A phenylalanine at the very end of the target chain marked one edge of the binding site on TusB, a sulfurtransferase from Gammaproteobacteria. From there the site ran along a strand and across a hydrophobic patch to a helix bearing an acidic side chain.

Target sequence: MLYIINKSHTDNLALSKCLQTASATDVVLLIEHAVYAALELSQSPLTAMAGSAVTVYALSPDMQARGVQQAACLDFIQYVDYAGFVELVAANQPIRSCF

Starting minibinder, 84 residues: SRSEMEQRPMLHIVAQILKTAEKKGRKLEQFEGFAIEFMGAFLSRHPHLLDLNEKLIGEQDVSPGVRKMMLKAFEKVRKEILAQ

Backbone model:
Amino acid sequence: MLYIINKSHTDNLALSKCLQTASATDVVLLIEHAVYAALELSQSPLTAMAGSAVTVYALSPDMQARGVQQAACLDFIQYVDYAGFVELVAANQPIRSCF
Amino acid sequence: SRSEMEQRPMLHIVAQILKTAEKKGRKLEQFEGFAIEFMGAFLSRHPHLLDLNEKLIGEQDVSPGVRKMMLKAFEKVRKEILAQ
């Protein structure tokens, strides 16, 4: 399953709730304001995902738009552009929007 | 408004995914489920914006095939919301 989060972890609990549901074969994608949760110093629920089998991606266009630098992110975060996003959708159905 | 600003990013992402899928030679039908889920997750919380989003889809800078798929997905979302 592909879980998509679009809100900052400071705006609601959607990210933390979806992380409780995700299993080892699932993929998480951060888009829009949720890319702030990738920041190491943001006190993100993602800090508990270090060493987890769940793969976490951030959408790089949305990071660029918000000035979120990859060097400032948690070291296990992976990055995709729109081509990578298309491939995640194709490979990880069904899709769950955690908005 | 904030709701209107959030609408534009939602439609932009759906349009970018479908445009990118088309450019990569993937069948757009493979992405219909994504478009329904993504639009539905937003529009179910903002049903008062259905007519605005239909208009905004018509204004997207996309191919006719991408626009047709966006409208197809949108109509399924509209039907689900109005049936509630």

All structures and outcomes here were predictions, with no measured affinity behind them.

The binder's first helix lay against target Tyr82, Phe85 and Val86, while its second reached from Val86 past Ile95 to the terminal Phe99. Each trial made one swap in the parent, the best design up to that point, and was judged against it.

## Trial 1: Ala41

Binder alanine 41, which rested on target Phe99 from the second helix, was changed to tryptophan. The calculation strongly disfavored the swap. Tryptophan still touched Phe99, but binder Arg45 lost its hydrogen bond to that residue's backbone, suggesting that the large ring disturbed a close fit.

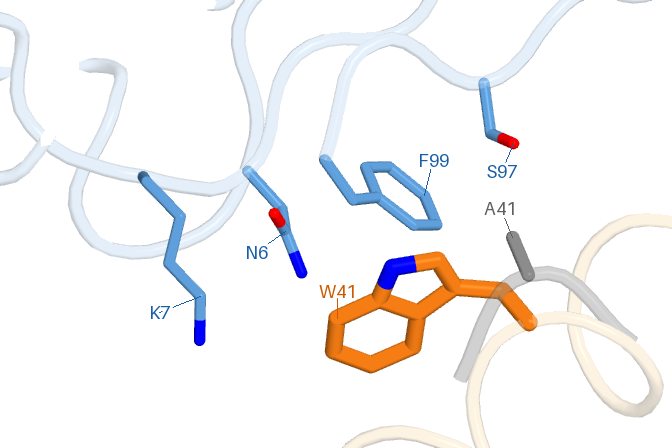
Alanine 41 to tryptophan near target Lys7, Ser97 and Phe99, with the old side chain gray, the new one orange and target residues blue. Throughout, dashed lines are the polar contacts of just the one model drawn; the text goes by what most predictions agree on, which may be fewer bonds.

## Trial 2: Arg26

In the loop between the binder's first two helices, arginine 26 formed a salt bridge with target Glu87. A swap to lysine was computed to be about neutral. Lysine kept the bridge and touched target Val86, while binder Arg45 came near the like charge of target Lys7. Either cation seemed adequate in the loop.

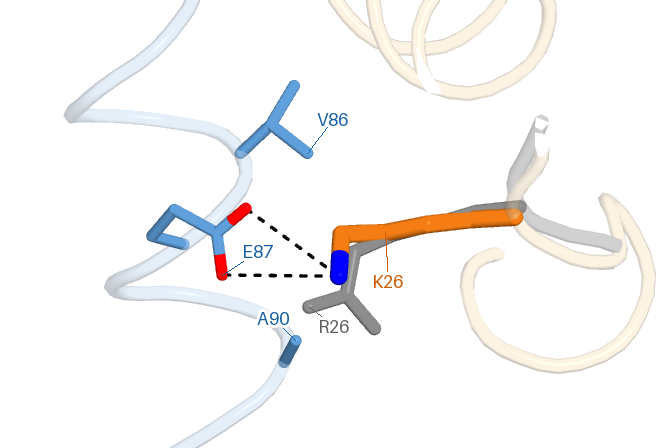
Arginine 26 to lysine, with target Val86, Glu87 and Ala90.

## Trial 3: Ile13

Isoleucine 13 to phenylalanine altered a first-helix residue that lay against target Glu32 and Phe85. It was computed to be unfavorable. The ring kept Phe85 but exchanged Glu32 for target Ile31 and Leu59. These hydrophobic partners looked suitable, so the contacts did not explain the result.

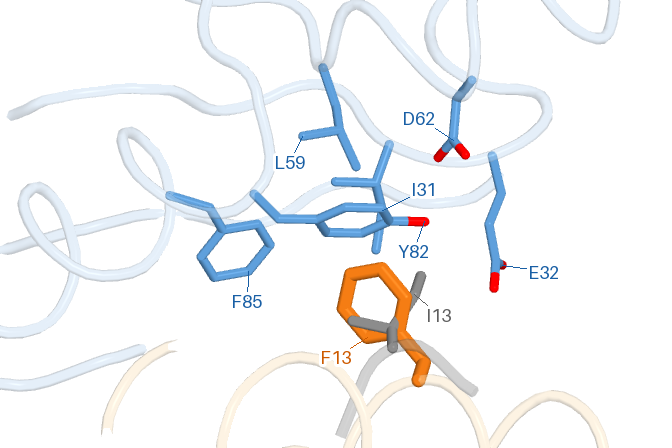
Isoleucine 13 to phenylalanine among target Ile31, Glu32, Leu59 and Phe85.

## Trial 4: Phe31

Binder phenylalanine 31, covering target Val86 and Val89 from the second helix, became tyrosine. The calculation disfavored this. Both valine contacts survived, and tyrosine hydrogen-bonded to the Val86 backbone, while binder Arg45 approached target Lys7. The new bond may not have repaid the cost of removing water from the hydroxyl.

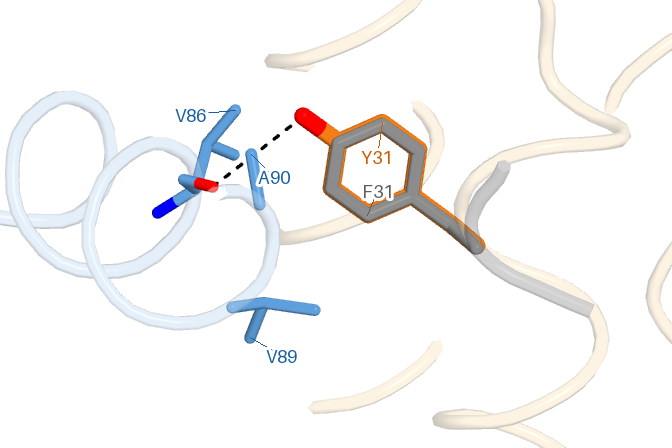
Phenylalanine 31 to tyrosine beside target Val86, Val89 and Ala90.

## Trial 5: Thr20

On the binder's first helix, threonine 20 touched target Ala83 and Val86. Changing it to isoleucine made little computed difference. Isoleucine also reached target Tyr82, but binder Ala21 and Lys24 lost packing against the same target helix. Gain and loss plausibly cancelled.

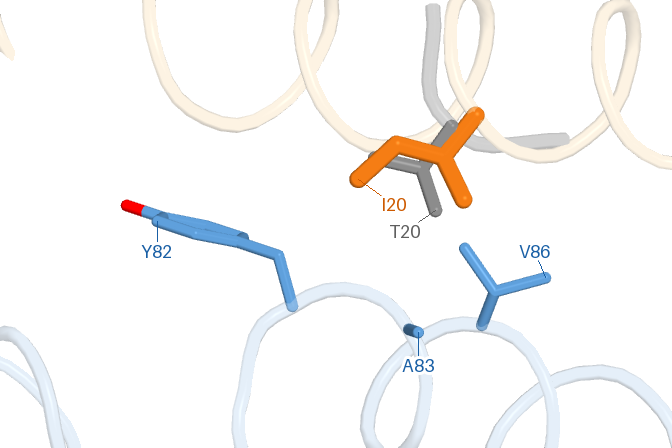
Threonine 20 to isoleucine, with target Tyr82, Ala83 and Val86.

## Trial 6: Ala21

Alanine 21 to isoleucine enlarged a first-helix residue facing target Val86. The swap was computed to be unfavorable. That contact remained, and binder Ile13 and Phe31 reached target Ile31 and Ala90, respectively. However, binder Lys24 lost its packing, and the backbone hydrogen bond from binder Gln30 to target Gln93 disappeared. The added bulk probably nudged its neighbors out of place.

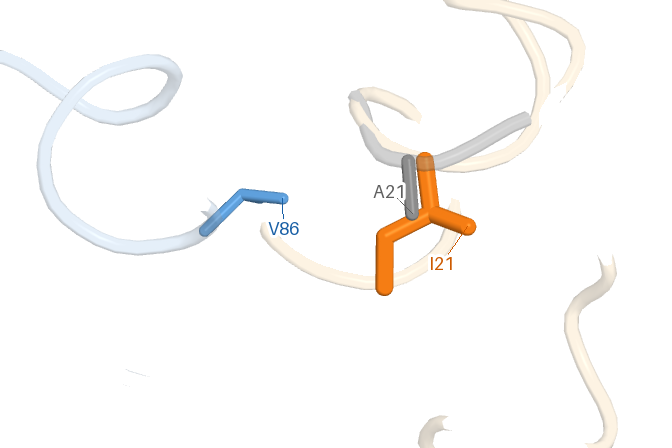
Alanine 21 to isoleucine beside target Val86.

## Trial 7: Phe31

Phenylalanine 31 to serine put a small polar group where the binder's ring had met target Val86 and Val89. It was heavily disfavored by the calculation. Serine found no lasting contact, the binder shifted, and its Ala21 and Lys24 lost their packing. The ring appeared to help seat this whole region.

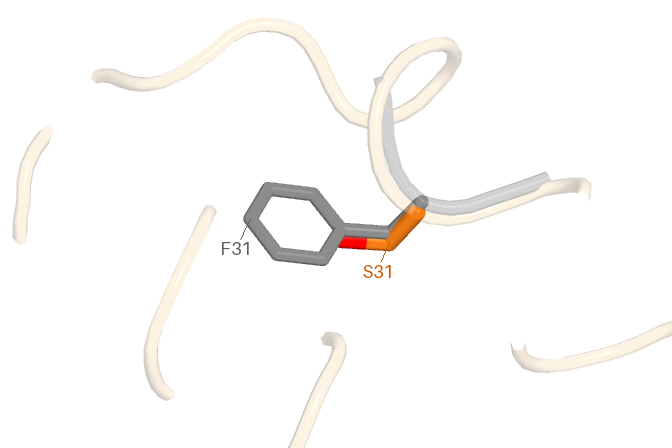
Phenylalanine 31 to serine, with the parent binder laid onto the new pose and no target residue drawn.

## Trial 8: Phe34

Phenylalanine 34, on the binder's second helix, sat among target Ile4, Phe85, Val89 and Ile95. Its swap to histidine was computed to be highly unfavorable. Histidine no longer reached Ile4, and binder Gln30 lost its bond to target Gln93. A smaller, more polar ring likely matched this hydrophobic pocket poorly.

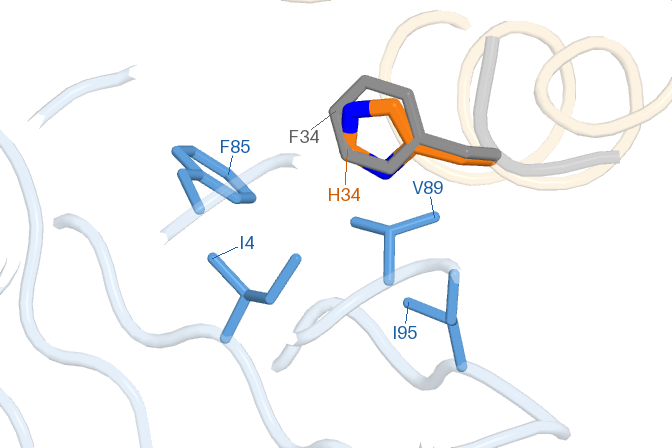
Phenylalanine 34 to histidine among target Ile4, Phe85, Val89 and Ile95.

## Trial 9: Lys24

Binder lysine 24, in the first helix, lay against target Val86 and Glu87 and formed a salt bridge with the latter. The calculation neither favored nor disfavored a swap to arginine. Packing moved to target Ala83 while the bridge persisted, suggesting that charge mattered more than exact shape.

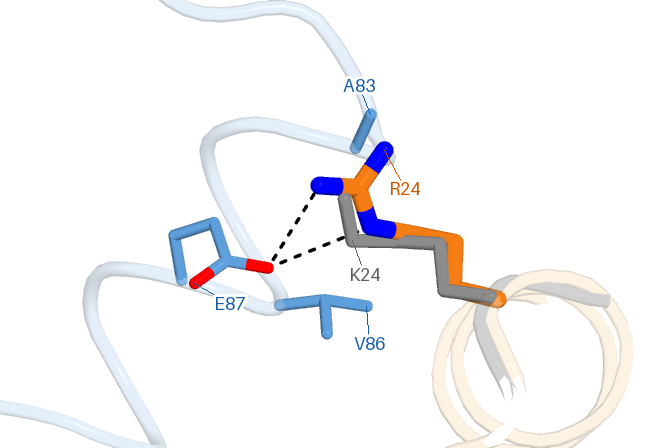
Lysine 24 to arginine, with target Ala83, Val86 and Glu87.

## Trial 10: Phe34

Phenylalanine 34 to tyrosine added a hydroxyl to the binder ring enclosed by target Ile4, Phe85, Val89 and Ile95. The calculation strongly disfavored it. The ring kept those partners, but hydrogen bonds from binder Gln30 to target Gln93 and from binder Glu37 to target Ser97 were lost. Accommodating a polar tip in a nonpolar pocket may have strained the surrounding interface.

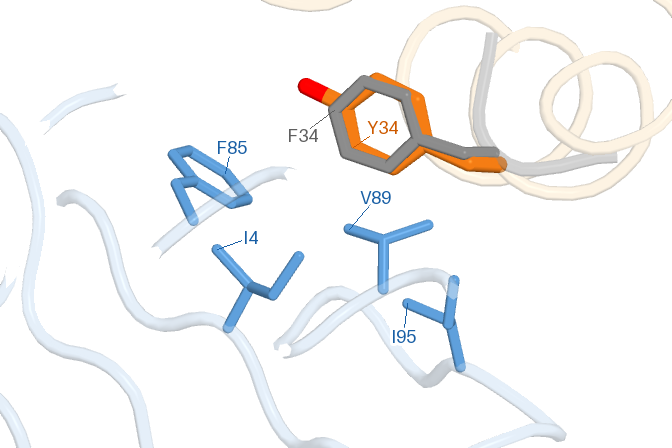
Phenylalanine 34 to tyrosine among target Ile4, Phe85, Val89 and Ile95.

## Trial 11: Ala41

Binder alanine 41, next to target Phe99, was changed to leucine. This was computed to be very unfavorable. Leucine touched target Ser97 as well as Phe99, but binder Glu37 lost its packing with target Ile95, and binder Gln30 its bond to target Gln93. As with tryptophan, a larger side chain seemed to prevent the helix from settling.

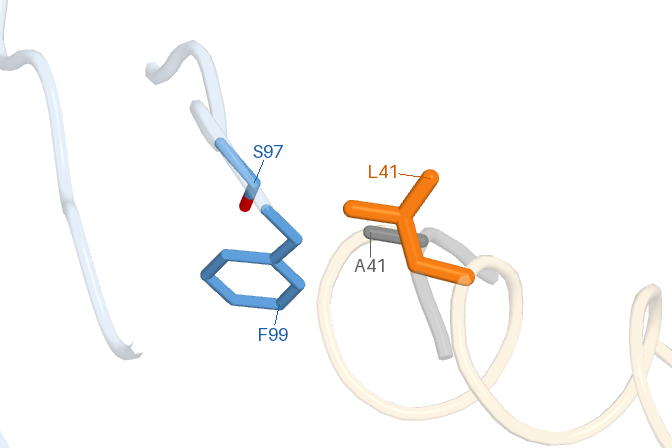
Alanine 41 to leucine beside target Ser97 and Phe99.

## Trial 12: Phe34

Phenylalanine 34 to arginine replaced the binder's contact with target Ile4, Phe85, Val89 and Ile95 by a long, charged side chain. The swap was sharply disfavored by the calculation. The binder could not be placed reliably, leaving no new contacts to interpret. A charge would presumably be costly to bury among these residues.

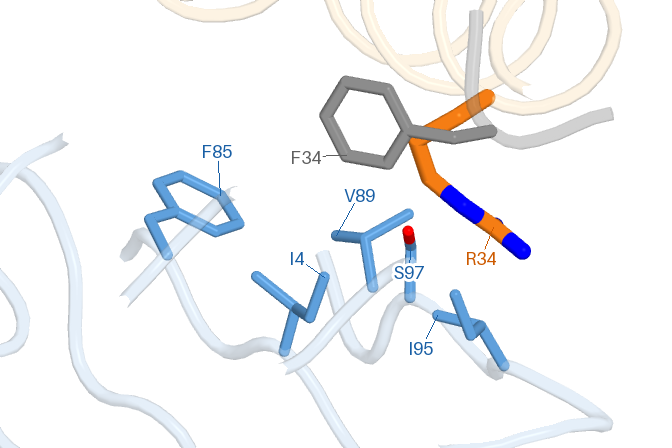
Phenylalanine 34 to arginine, with target Ile4, Phe85, Val89, Ile95 and Ser97.

## Trial 13: Ile17

Binder isoleucine 17, which met target Tyr82, Phe85 and Val86 from the first helix, was shortened to valine. The calculation favored the swap, and this variant replaced the starting design as parent. Valine gave up only Val86, while binder Thr20 gained target Tyr82 and binder Glu6 formed a salt bridge with target Lys7. Removing one carbon may have let the helix sit better along its length.

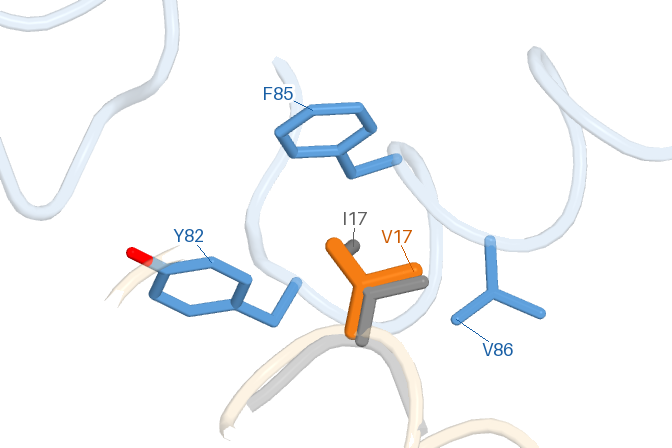
Isoleucine 17 to valine, with target Tyr82, Phe85 and Val86.

## Trial 14: Glu37

In the Val17 parent, second-helix glutamate 37 lay along target Ile95, Arg96 and Ser97, hydrogen-bonding to the backbone and side chain of Ser97. Its swap to serine was computed to be favorable and was carried forward with Val17.

Serine bonded to the backbones of target Ile95 and Ser97, and engaged Ser97 further through both its hydroxyl and its own backbone. It still touched Ile95, though not Arg96, and binder Ala41 now reached Ser97. A short, neutral side chain probably let the helix approach the strand, whose backbone offered partners for a hydroxyl able to both donate and accept hydrogen bonds.

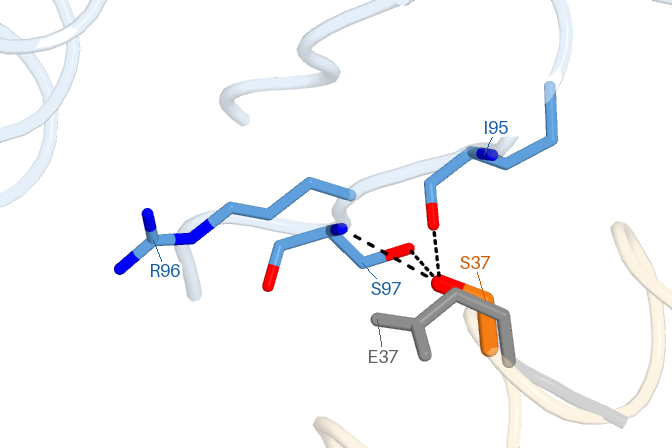
Glutamate 37 to serine along target Ile95, Arg96 and Ser97.

## Trial 15: Phe31

Phenylalanine 31 to serine was repeated in the new parent, where the ring still covered target Val86 and Val89. The calculation strongly disfavored it, and this time gave no dependable placement of the binder. Val17 and Ser37 apparently could not compensate for the missing hydrophobic anchor.

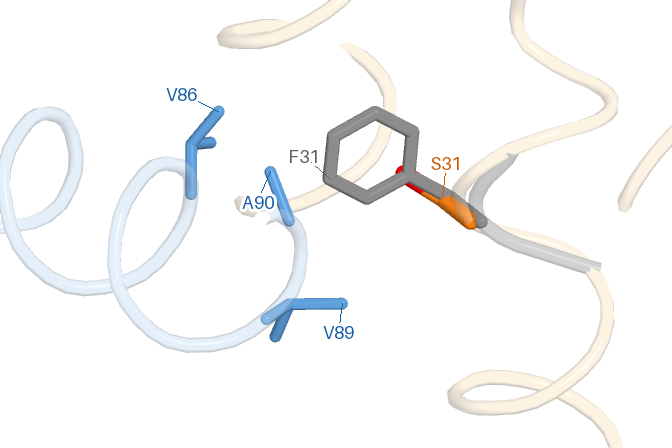
Phenylalanine 31 to serine, with the variant laid onto the parent's pose beside target Val86, Val89 and Ala90.

## Trial 16: Arg26

Arginine 26, the binder loop's salt-bridge partner for target Glu87, was changed to asparagine. The swap was computed to be unfavorable. Asparagine only grazed target Val86, and binder Arg45 lost its packing with target Phe99. Since lysine had been tolerated, losing the charge pair was the likely cause.

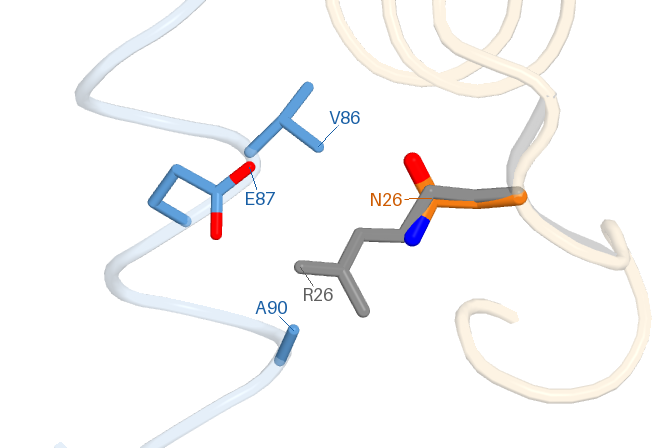
Arginine 26 to asparagine, with target Val86, Glu87 and Ala90.

## Trial 17: Phe38

From the binder's second helix, phenylalanine 38 contacted target Ile4, Ile31 and Phe99. The calculation was essentially indifferent to a swap to methionine, and the parent was retained. Methionine kept the same partners, binder Ile13 gained target Ile31, and binder Arg45 drew near the positive target Lys7. A flexible hydrophobic chain seemed able to stand in for the ring.

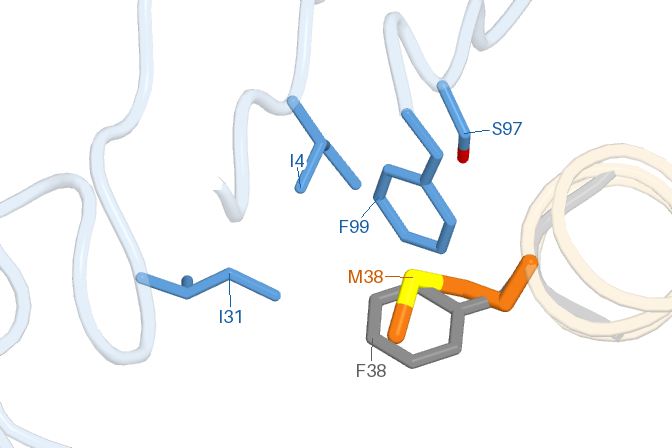
Phenylalanine 38 to methionine among target Ile4, Ile31, Ser97 and Phe99.

## Trial 18: Ser37

Binder serine 37, hydrogen-bonded to target Ile95 and Ser97, became asparagine. The swap was computed to be roughly neutral, so serine stayed. Asparagine preserved the bonds to the target backbone, although its own backbone bond to Ser97 and binder Ala41's contact with that residue were lost. Its compact amide, also both donor and acceptor, probably did much the same job.

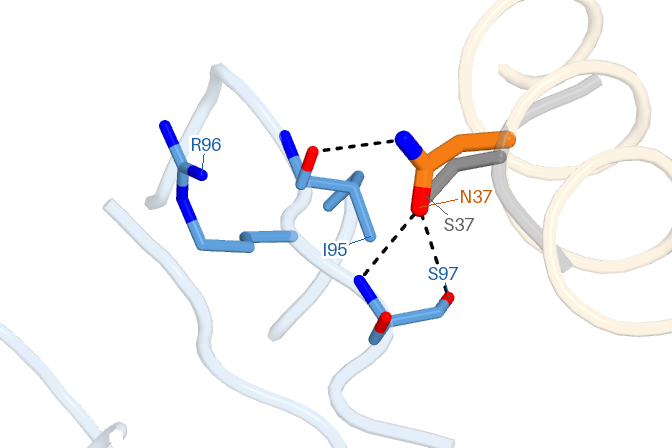
Serine 37 to asparagine along target Ile95, Arg96 and Ser97.

## The resulting design

The best design combined isoleucine 17 to valine with glutamate 37 to serine. It was computed to be far more favorable than the start, and its interface was predicted with confidence.

Final sequence: SRSEMEQRPMLHIVAQVLKTAEKKGRKLEQFEGFAISFMGAFLSRHPHLLDLNEKLIGEQDVSPGVRKMMLKAFEKVRKEILAQ

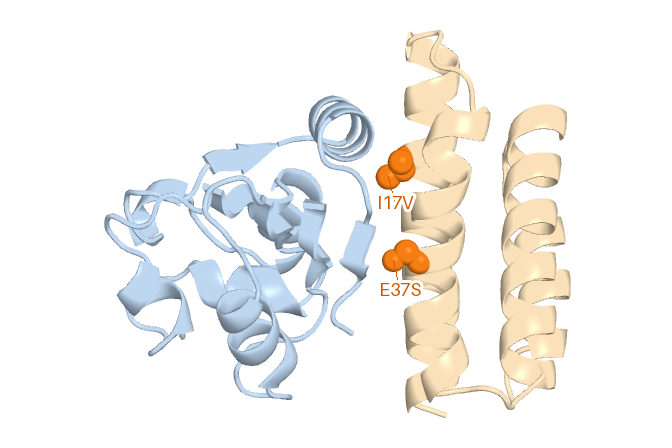
The whole final complex, with the target pale blue, the binder pale orange and the changed side chains, Val17 and Ser37, as orange spheres.

## What TusB asked of a binder

The predictions favored a hydrophobic center carried by binder Phe31, over target Val86 and Val89, and binder Phe34, among target Ile4, Phe85, Val89 and Ile95. Every replacement tried at either position was more polar and was disfavored, even tyrosine. Binder position 38 was less exacting and accepted methionine.

Around that center, the calculation preferred modest size in the binder: valine at 17, isoleucine over phenylalanine at 13, and alanine at 21 and especially 41. Position 20 took threonine or isoleucine. Against the target strand, it favored a compact, neutral hydrogen-bonding residue at binder position 37, either serine or asparagine. Near target Glu87, lysine and arginine served about equally at binder positions 24 and 26.

By these predictions, the changes to avoid were polarity at the two aromatic anchors, bulk at the closely fitted alanines, and loss of the loop's positive charge at position 26.